A binder at this site faced a mixed chemical problem: it had to cover nonpolar side chains while accommodating charged groups and exposed backbone beside them. The target was a bacterial SCP2 sterol-binding domain-containing protein, and the binder was an 88-residue minibinder.

Target sequence: MSTIYSDAWYEDMKLLINGSTEFRRLAPTERMVMTLEVIGDDTSPYVPSGSAVHYLVVLDHGEVTEYRRLAEKHDGKGLGFRFTAPATVWETIAAGQIDPITSGLRGQIKIRGDMRFLMQNADAVKILVDLYGRQVTTEWPLGKPPYAGAR

Starting binder: SMSPRERREARQYYINRRATLKEIREEVKEELPELKAELAAAQGIENKSEADEERVEELEDDVGNAKARKIMAERLIKISERKIEALG

Predicted structure:
Amino acid sequence: MSTIYSDAWYEDMKLLINGSTEFRRLAPTERMVMTLEVIGDDTSPYVPSGSAVHYLVVLDHGEVTEYRRLAEKHDGKGLGFRFTAPATVWETIAAGQIDPITSGLRGQIKIRGDMRFLMQNADAVKILVDLYGRQVTTEWPLGKPPYAGAR
Amino acid sequence: SMSPRERREARQYYINRRATLKEIREEVKEELPELKAELAAAQGIENKSEADEERVEELEDDVGNAKARKIMAERLIKISERKIEALG
């Protein structure tokens, strides 16, 4: 169990993806470079407004070969996909409270890249989002979504 | 094998998912003409600056992405319907 957004937490995600034989079977053969952009907001206790965290994910033949934090924003052009959302959205997905596919379809996650490619690979994408939202084991030292206090 | 209770719970999950996806499809259907109108307005600007040209490209991507989101929602609705039928 690893703290959300920690290096160990991203390594756990990488191990889950690389351990999935079904993902390996369904994944596209193309090398894909994806950036994940976590935009601080007023609700997240982990990433405050005015800050952002950027991650690079490199996928090649169904294997994650890189999953690391970037020092600065990457524009995503010419590299595949960029997925952008408020920290609370990413955290709510990681807590299993909302489905990342429906979040993306609603535009809660802004997607730059070739959407036709995502549609052609929908089964593989579904495995990735299930790993992220339901299988990674996450530690929440500052509280778990939903953040609205019942107290 | 799945118990009768587990089967009913799985079926209800897909019923709820289908309802959510139908809601999303309608939201995207309303969004799409708004994006197209915004693109048309941006395309109509005389003597476009570099910023105006960049905005046109961004809106072209947004329109394309909205069309794809609608198609994907429709596809996922069909998948949910087949799961509901198989679990009935």
């Amino acid at each position: 169990m690893s703290t959300i957004y920690s290096d160990a937490w991203y390594e756990d995600m990488k191990l889950l993806i690389n351990g999935s034989t079904e993902f390996r079977r369904l994944a596209p053969t193309e090398r894909m470079v994806m950036t994940l952009e976590v935009i601080g907001d007023d609700t997240s206790p982990y990433v405050p407004s005015g800050s952002a965290v950027h991650y690079l994910v490199v996928l090649d033949h169904g294997e994650v070969t890189e999953y690391r934090r970037l020092a600065e924003k990457h524009d995503g052009k010419g590299l595949g996909f960029r997925f952008t959302a408020p920290a609370t959205v990413w955290e709510t997905i990681a807590a299993g409270q909302i489905d990342p596919i429906t979040s993306g379809l609603r535009g809660q996650i802004k997607i730059r890249g070739d959407m036709r490619f995502l549609m052609q690979n929908a089964d593989a994408v579904k495995i990735l989002v299930d790993l992220y939202g339901r299988q990674v084991t996450t530690e929440w030292p500052l509280g778990k979504p939903p953040y609205a206090g019942a107290r | 094998s799945m118990s009768p209770r587990e089967r009913r719970e799985a079926r209800q999950y897909y019923i709820n998912r289908r309802a959510t996806l139908k809601e999303i499809r309608e939201e995207v259907k309303e969004e799409l003409p708004e994006l197209k109108a915004e693109l048309a307005a941006a395309q109509g600007i005389e003597n476009k600056s570099e910023a105006d040209e960049e905005r046109v490209e961004e809106l072209e991507d947004d329109v394309g992405n909205a069309k794809a989101r609608k198609i994907m929602a429709e596809r996922l609705i069909k998948i949910s319907e087949r799961k509901i039928e198989a679990l009935g």

The binder's first helix lay against target T102, L105 and R106 and reached D99. Its second ran past target I111, M115 and M119. Residues numbered 99 or above here belong to the target, and all lower numbers to the binder. All structures and effects came from computational prediction and may not reflect real binding. Each mutant was built on, and compared with, the working design, the best found up to that point.

## Mutant 1: V28A/E58V

With V28A/E58V, binding was expected to fall far below that of the starting design. V28, on the first helix, had grazed target L105, and E58, on the second, had lain at the edge of K110 and R112. The mutant had no reliable bound pose, so neither swap could be singled out.

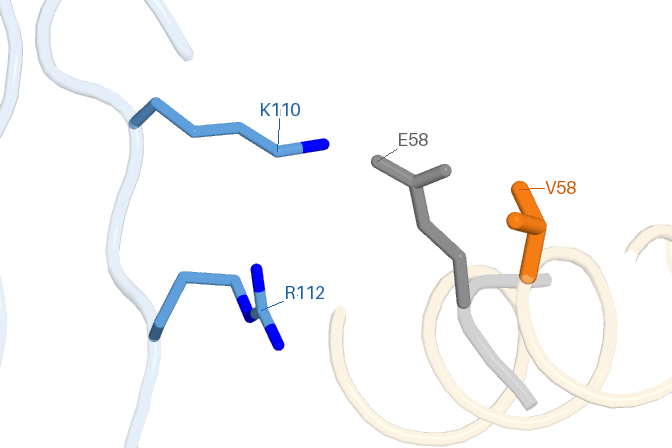
E58V beside target K110 and R112, with the old side chain gray, the new one orange and target residues blue, as in all close-ups. Each close-up shows one of several predicted models, with close polar atoms joined by dashes; the description keeps to bonds found in a majority of the models.

## Mutant 2: E27M

Introducing E27M increased the predicted affinity. Glutamate on the first helix had formed a salt bridge with target R106, whereas methionine packed against that residue. Arginine has a hydrocarbon stem, and covering it may have been worth more than an exposed charge pair. This became the working design.

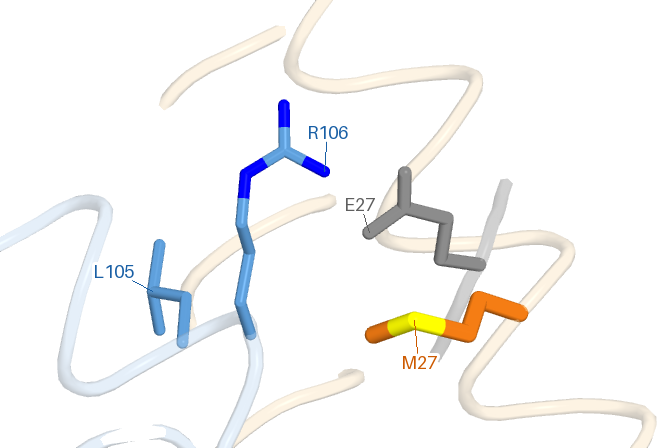
E27M with target L105 and R106.

## Mutant 3: N65F

Following N65F, the binder was predicted to hold about as tightly as before. Asparagine on the second helix had hydrogen-bonded to the backbone of target I111 and touched M115. Phenylalanine lay against I109, I111 and M115, while binder R69 lost touch with M115. The gains and losses apparently balanced, and the swap was set aside.

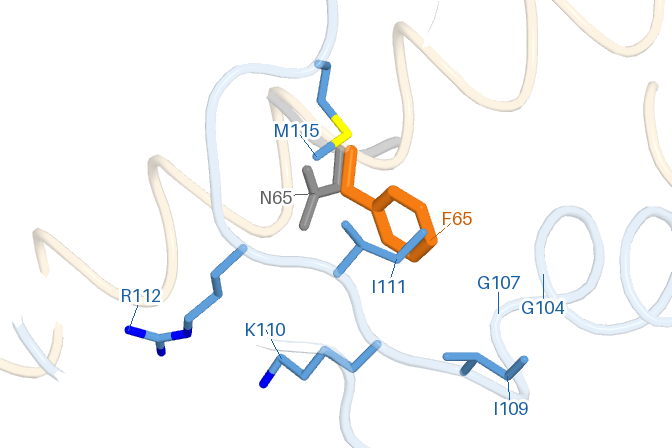
N65F with target I109, I111, M115 and their neighbors.

## Mutant 4: E58G

For E58G, the prediction was little difference. Glycine gave up a salt bridge to target K110 and only brushed R112, so that charge pair seemed dispensable in this background. E58 was retained.

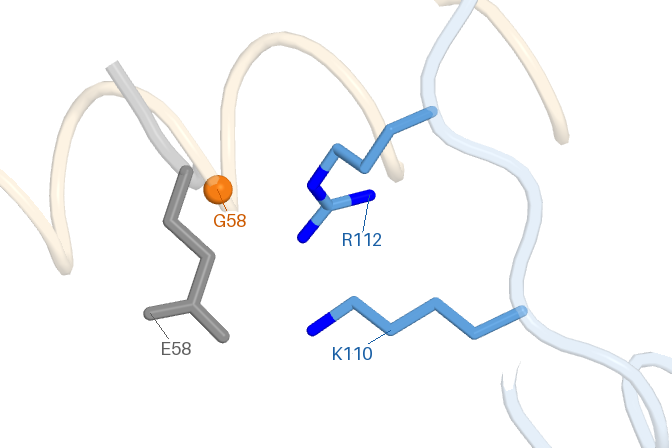
E58G with target K110 and R112.

## Mutant 5: L21D/E23I

Introducing L21D/E23I kept the computed affinity about level. Both first-helix positions were peripheral in this model: residue 21 skimmed target L105 before and after, and isoleucine lost the marginal contact of E23 with R106. Small shifts elsewhere, including a hydrogen bond from binder R17 to T102, brought no net benefit. Neither swap was kept.

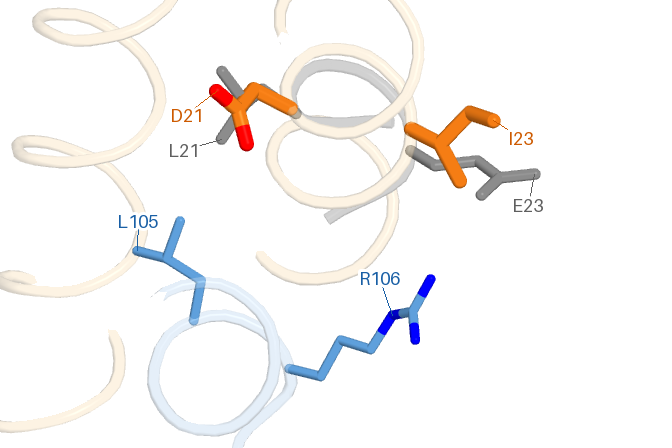
L21D/E23I with target L105 and R106.

## Mutant 6: I24A/E57P

I24A/E57P was predicted to be strongly affinity-lowering. Alanine still met target L105 and R106 but no longer reached T102, which binder T20 now touched. Position 57 made no lasting target contact in either form, but proline can disrupt a helix. Either reduced packing or a strained second helix could have been responsible.

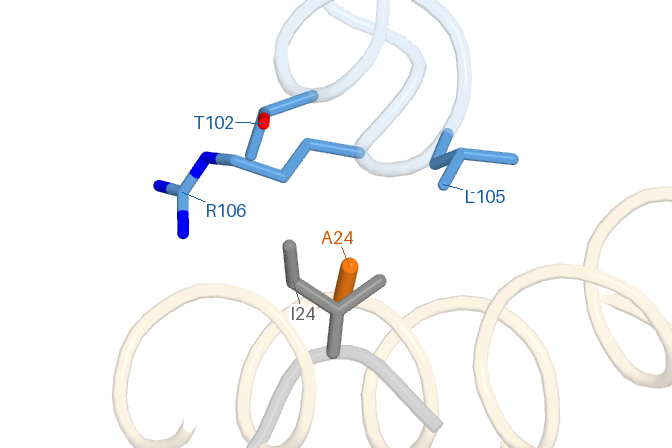
I24A with target T102, L105 and R106.

## Mutant 7: D61G/N65F

With D61G/N65F, binding was expected to increase. Glycine largely withdrew from target R112, against which D61 had rested, and binder E58 gained a backbone hydrogen bond to that arginine. F65 traded the asparagine's hydrogen bond for packing along I109, K110 and I111, and binder A68 reached M119.

Because N65F alone had been neutral, the gain appeared to need D61G, by itself or together with the ring. Removing the aspartate may have let the helix settle closer. Both swaps were carried forward.

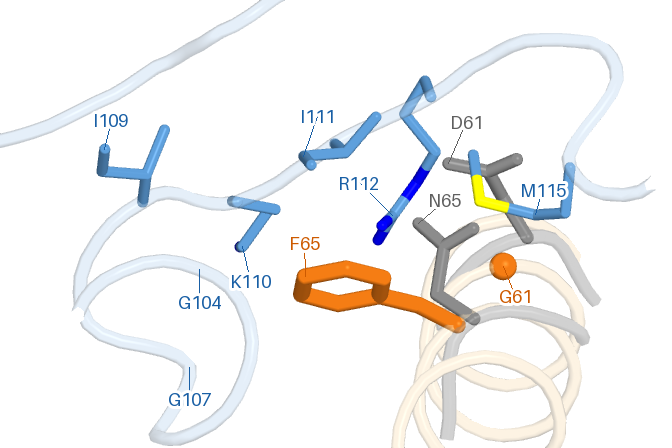
D61G/N65F with target I109, K110, I111, R112 and their neighbors.

## Mutant 8: I24Q

Introducing I24Q sharply decreased the predicted affinity. Glutamine touched target L105 and R106 as isoleucine had, but binder M27 lost its packing on R106. A polar amide probably suited this nonpolar contact poorly. Together with the earlier alanine mutant, this suggested a need for hydrophobic bulk at position 24.

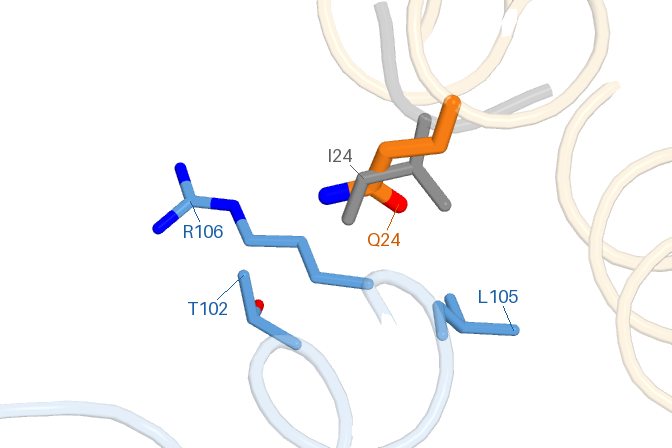
I24Q with target T102, L105 and R106.

## Mutant 9: R17Y/G64A

Following R17Y/G64A, the binder was predicted to hold more tightly. Position 17 exchanged a salt bridge with target D99 for tyrosine packing on T102, which binder T20 and I24 now also met. Position 64 remained at the fringe of M115, while F65 gained contact there and M72 left L105. Broader packing and alanine's greater helix propensity were both plausible causes. The pair entered the working design.

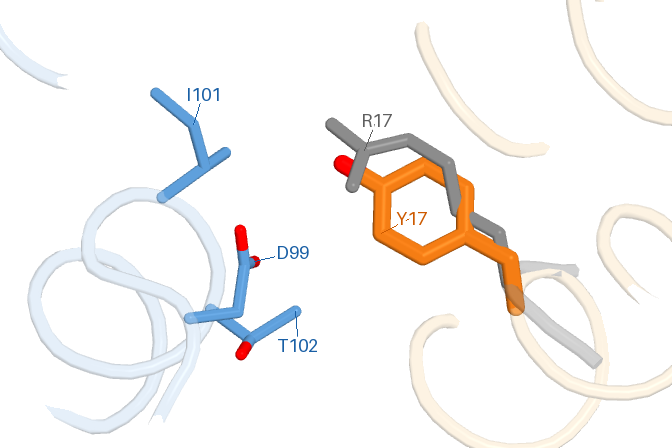
R17Y with target D99, I101 and T102.

## Mutant 10: D62S/A68P

For D62S/A68P, the prediction was much weaker binding. Serine lost the salt bridge from D62 to target R112, and proline kept the contact of A68 with M115 but not M119. Binder F65 slipped off I109 and K110, although Y17 gained a hydrogen bond to D99. Proline may have distorted the second helix, but its effect could not be separated from the lost charge.

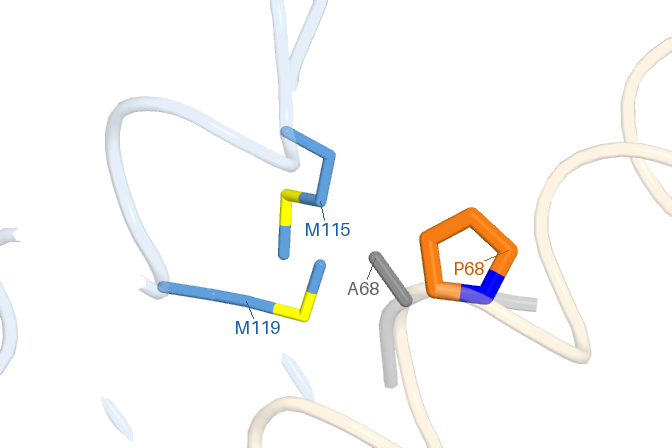
A68P with target M115 and M119.

## Mutant 11: R69Q

Introducing R69Q lowered the computed affinity greatly. Arginine had hydrogen-bonded to the backbone of target L105 and R106 and lain against L105 and G107. Glutamine held only L105, and binder F65 lost I109, K110 and M115. The long arginine, able to donate hydrogen bonds to carbonyls near a helix end, probably also positioned the neighboring ring.

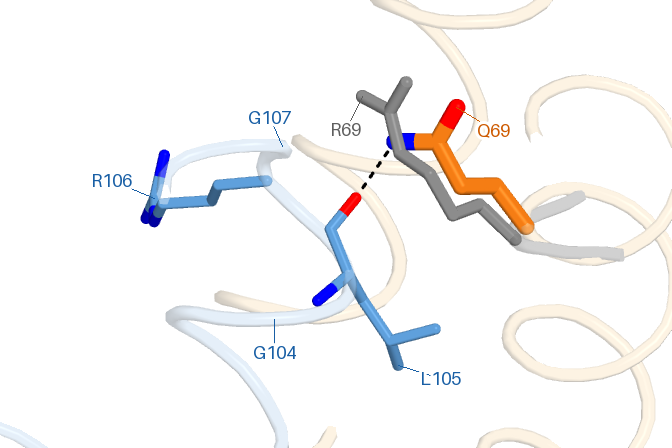
R69Q with target G104, L105, R106 and G107.

## Mutant 12: G61D/I71T

G61D/I71T was predicted to be affinity-lowering. The restored aspartate formed a salt bridge with target R112, but the backbone hydrogen bond from binder E58 disappeared. Threonine still touched M119, though with less nonpolar surface than isoleucine. The result fitted a preference for glycine at 61, without excluding a cost from I71T.

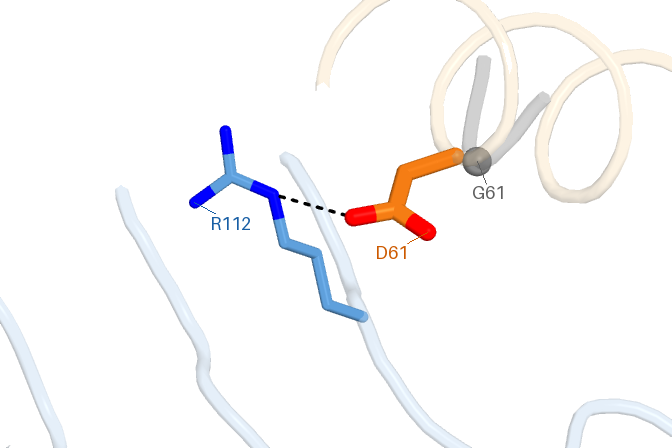
G61D with target R112.

## Mutant 13: F65T

With F65T, binding was expected to drop steeply. Threonine hydrogen-bonded to the backbone of target I111, as the original asparagine had, but gave up the ring's packing across I109, K110, I111 and M115. Binder R69 also left G107. A swap that began as neutral had apparently installed a ring on which the working design now depended.

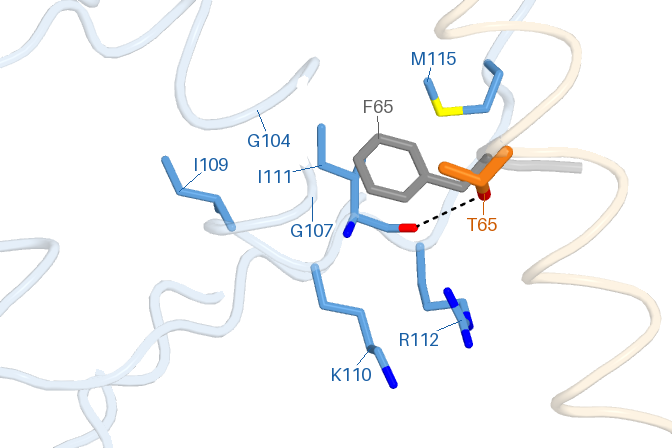
F65T with target I109, K110, I111, M115 and their neighbors.

## Mutant 14: A68S

Introducing A68S decreased the predicted affinity. Serine kept contact with target M115 but lost M119, as did binder I71, and T20 came away from T102. A hydroxyl was probably less suitable than a plain methyl group beside these methionines.

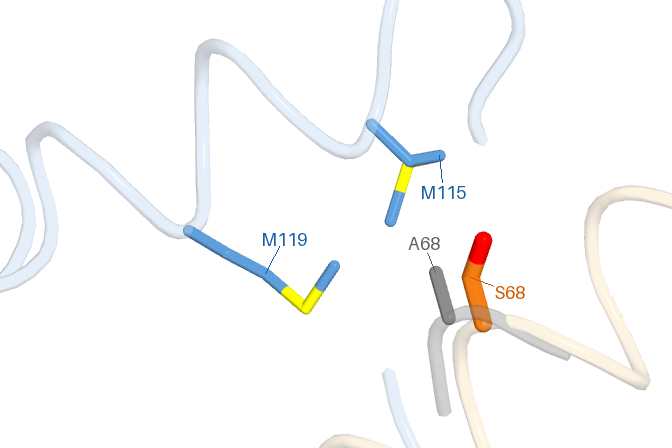
A68S with target M115 and M119.

## Mutant 15: D62Q/A73M

Following D62Q/A73M, the binder was predicted to hold far less tightly. Glutamine lost the salt bridge to target R112 and merely grazed K110. Methionine packed on L105, which alanine had scarcely reached, but binder F65, A68 and R69 each lost contacts. Crowding at 73 or the missing charge could have been the cause; both mutants lacking D62 fared badly, but each carried another swap.

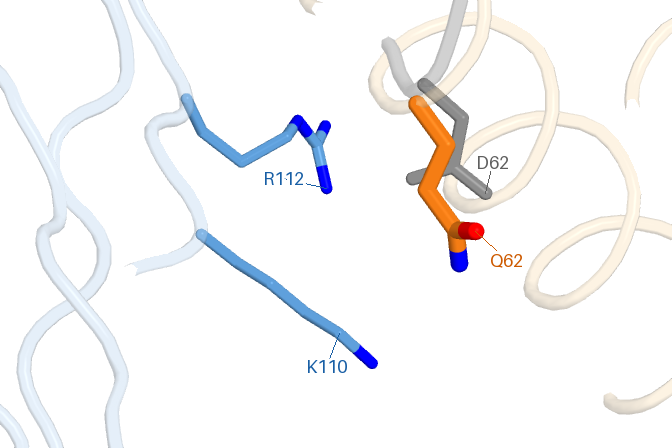
D62Q with target K110 and R112.

## Mutant 16: E58D/R69T

For E58D/R69T, the prediction was a large loss of binding. The shorter aspartate lost the salt bridges of E58 to target K110 and R112, along with its backbone hydrogen bond. Threonine touched L105 but lacked the backbone bonds of R69. Binder D62 also let go of R112, and new hydrogen bonds from Y13 to K126 and Y17 to D99 did not compensate. Given R69Q, losing the arginine might have been enough.

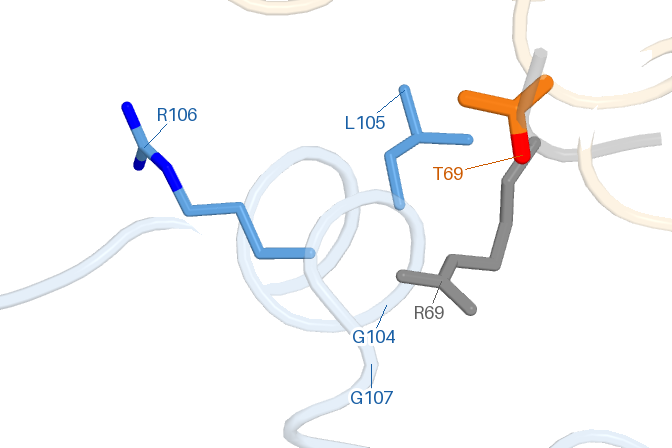
R69T with target G104, L105, R106 and G107.

## Mutant 17: E23D/F65I

Introducing E23D/F65I lowered the computed affinity markedly. Aspartate lost the salt bridge that E23 made with target R106 in the working design. Isoleucine covered I111 and M115 but missed I109 and K110, and binder E58, A68 and R69 also lost contacts. Since E23 had been replaced earlier with little effect and F65T had been costly, the missing ring was the likelier cause.

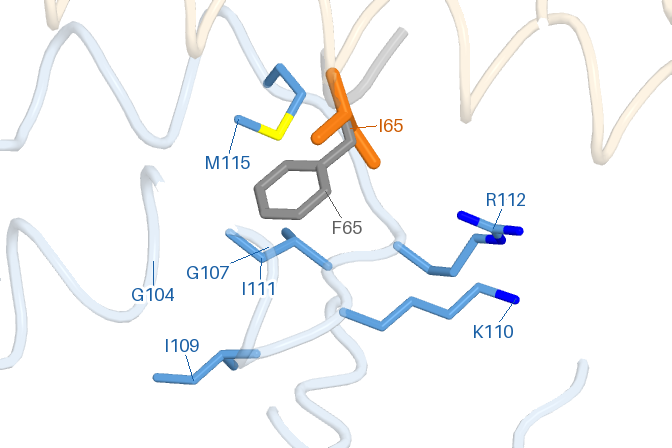
F65I with target I109, K110, I111, M115 and their neighbors.

## What the site favored

The best design was mutant 9, which carried R17Y/E27M/D61G/G64A/N65F. It was predicted to bind far better than the starting design, with a confidently modelled interface.

Final binder: SMSPRERREARQYYINYRATLKEIREMVKEELPELKAELAAAQGIENKSEADEERVEELEGDVAFAKARKIMAERLIKISERKIEALG

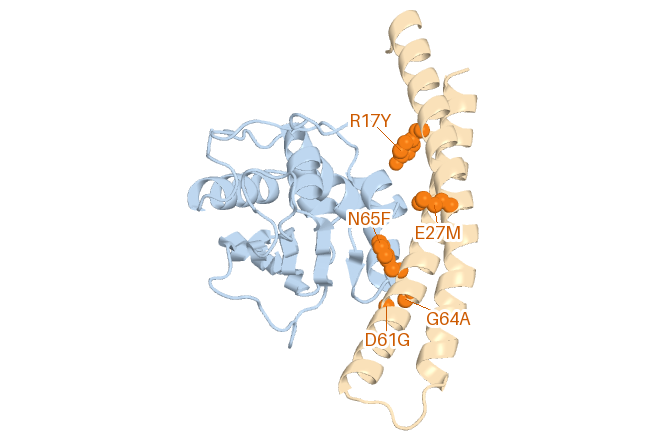
The whole final complex, with the target pale blue, the binder pale orange and side chains that differ from the start shown as orange spheres.

On the binder's first helix, the predictions favored hydrophobic bulk at I24, against target T102, L105 and R106, and methionine over glutamate at 27. Y17 and T20 completed the cover of T102, although tyrosine was only tested together with G64A.

On the second helix, they favored arginine at 69 to reach the backbone of target L105 and R106. They also favored an aromatic ring at 65 across I109, K110, I111 and M115, in combination with glycine at 61. A small nonpolar A68 suited M115 and M119, with I71 and M72 also covering M119. E58 and D62 supplied acidic partners for K110 and R112, though their individual value was less certain.

The predictions argued against polar side chains at 24 and 68, shorter replacements for F65 or R69 and, more tentatively, proline within the second helix. A salt bridge was no guarantee of improvement: at this site, the models most consistently rewarded well-fitted nonpolar packing supported by hydrogen bonds to the target's backbone.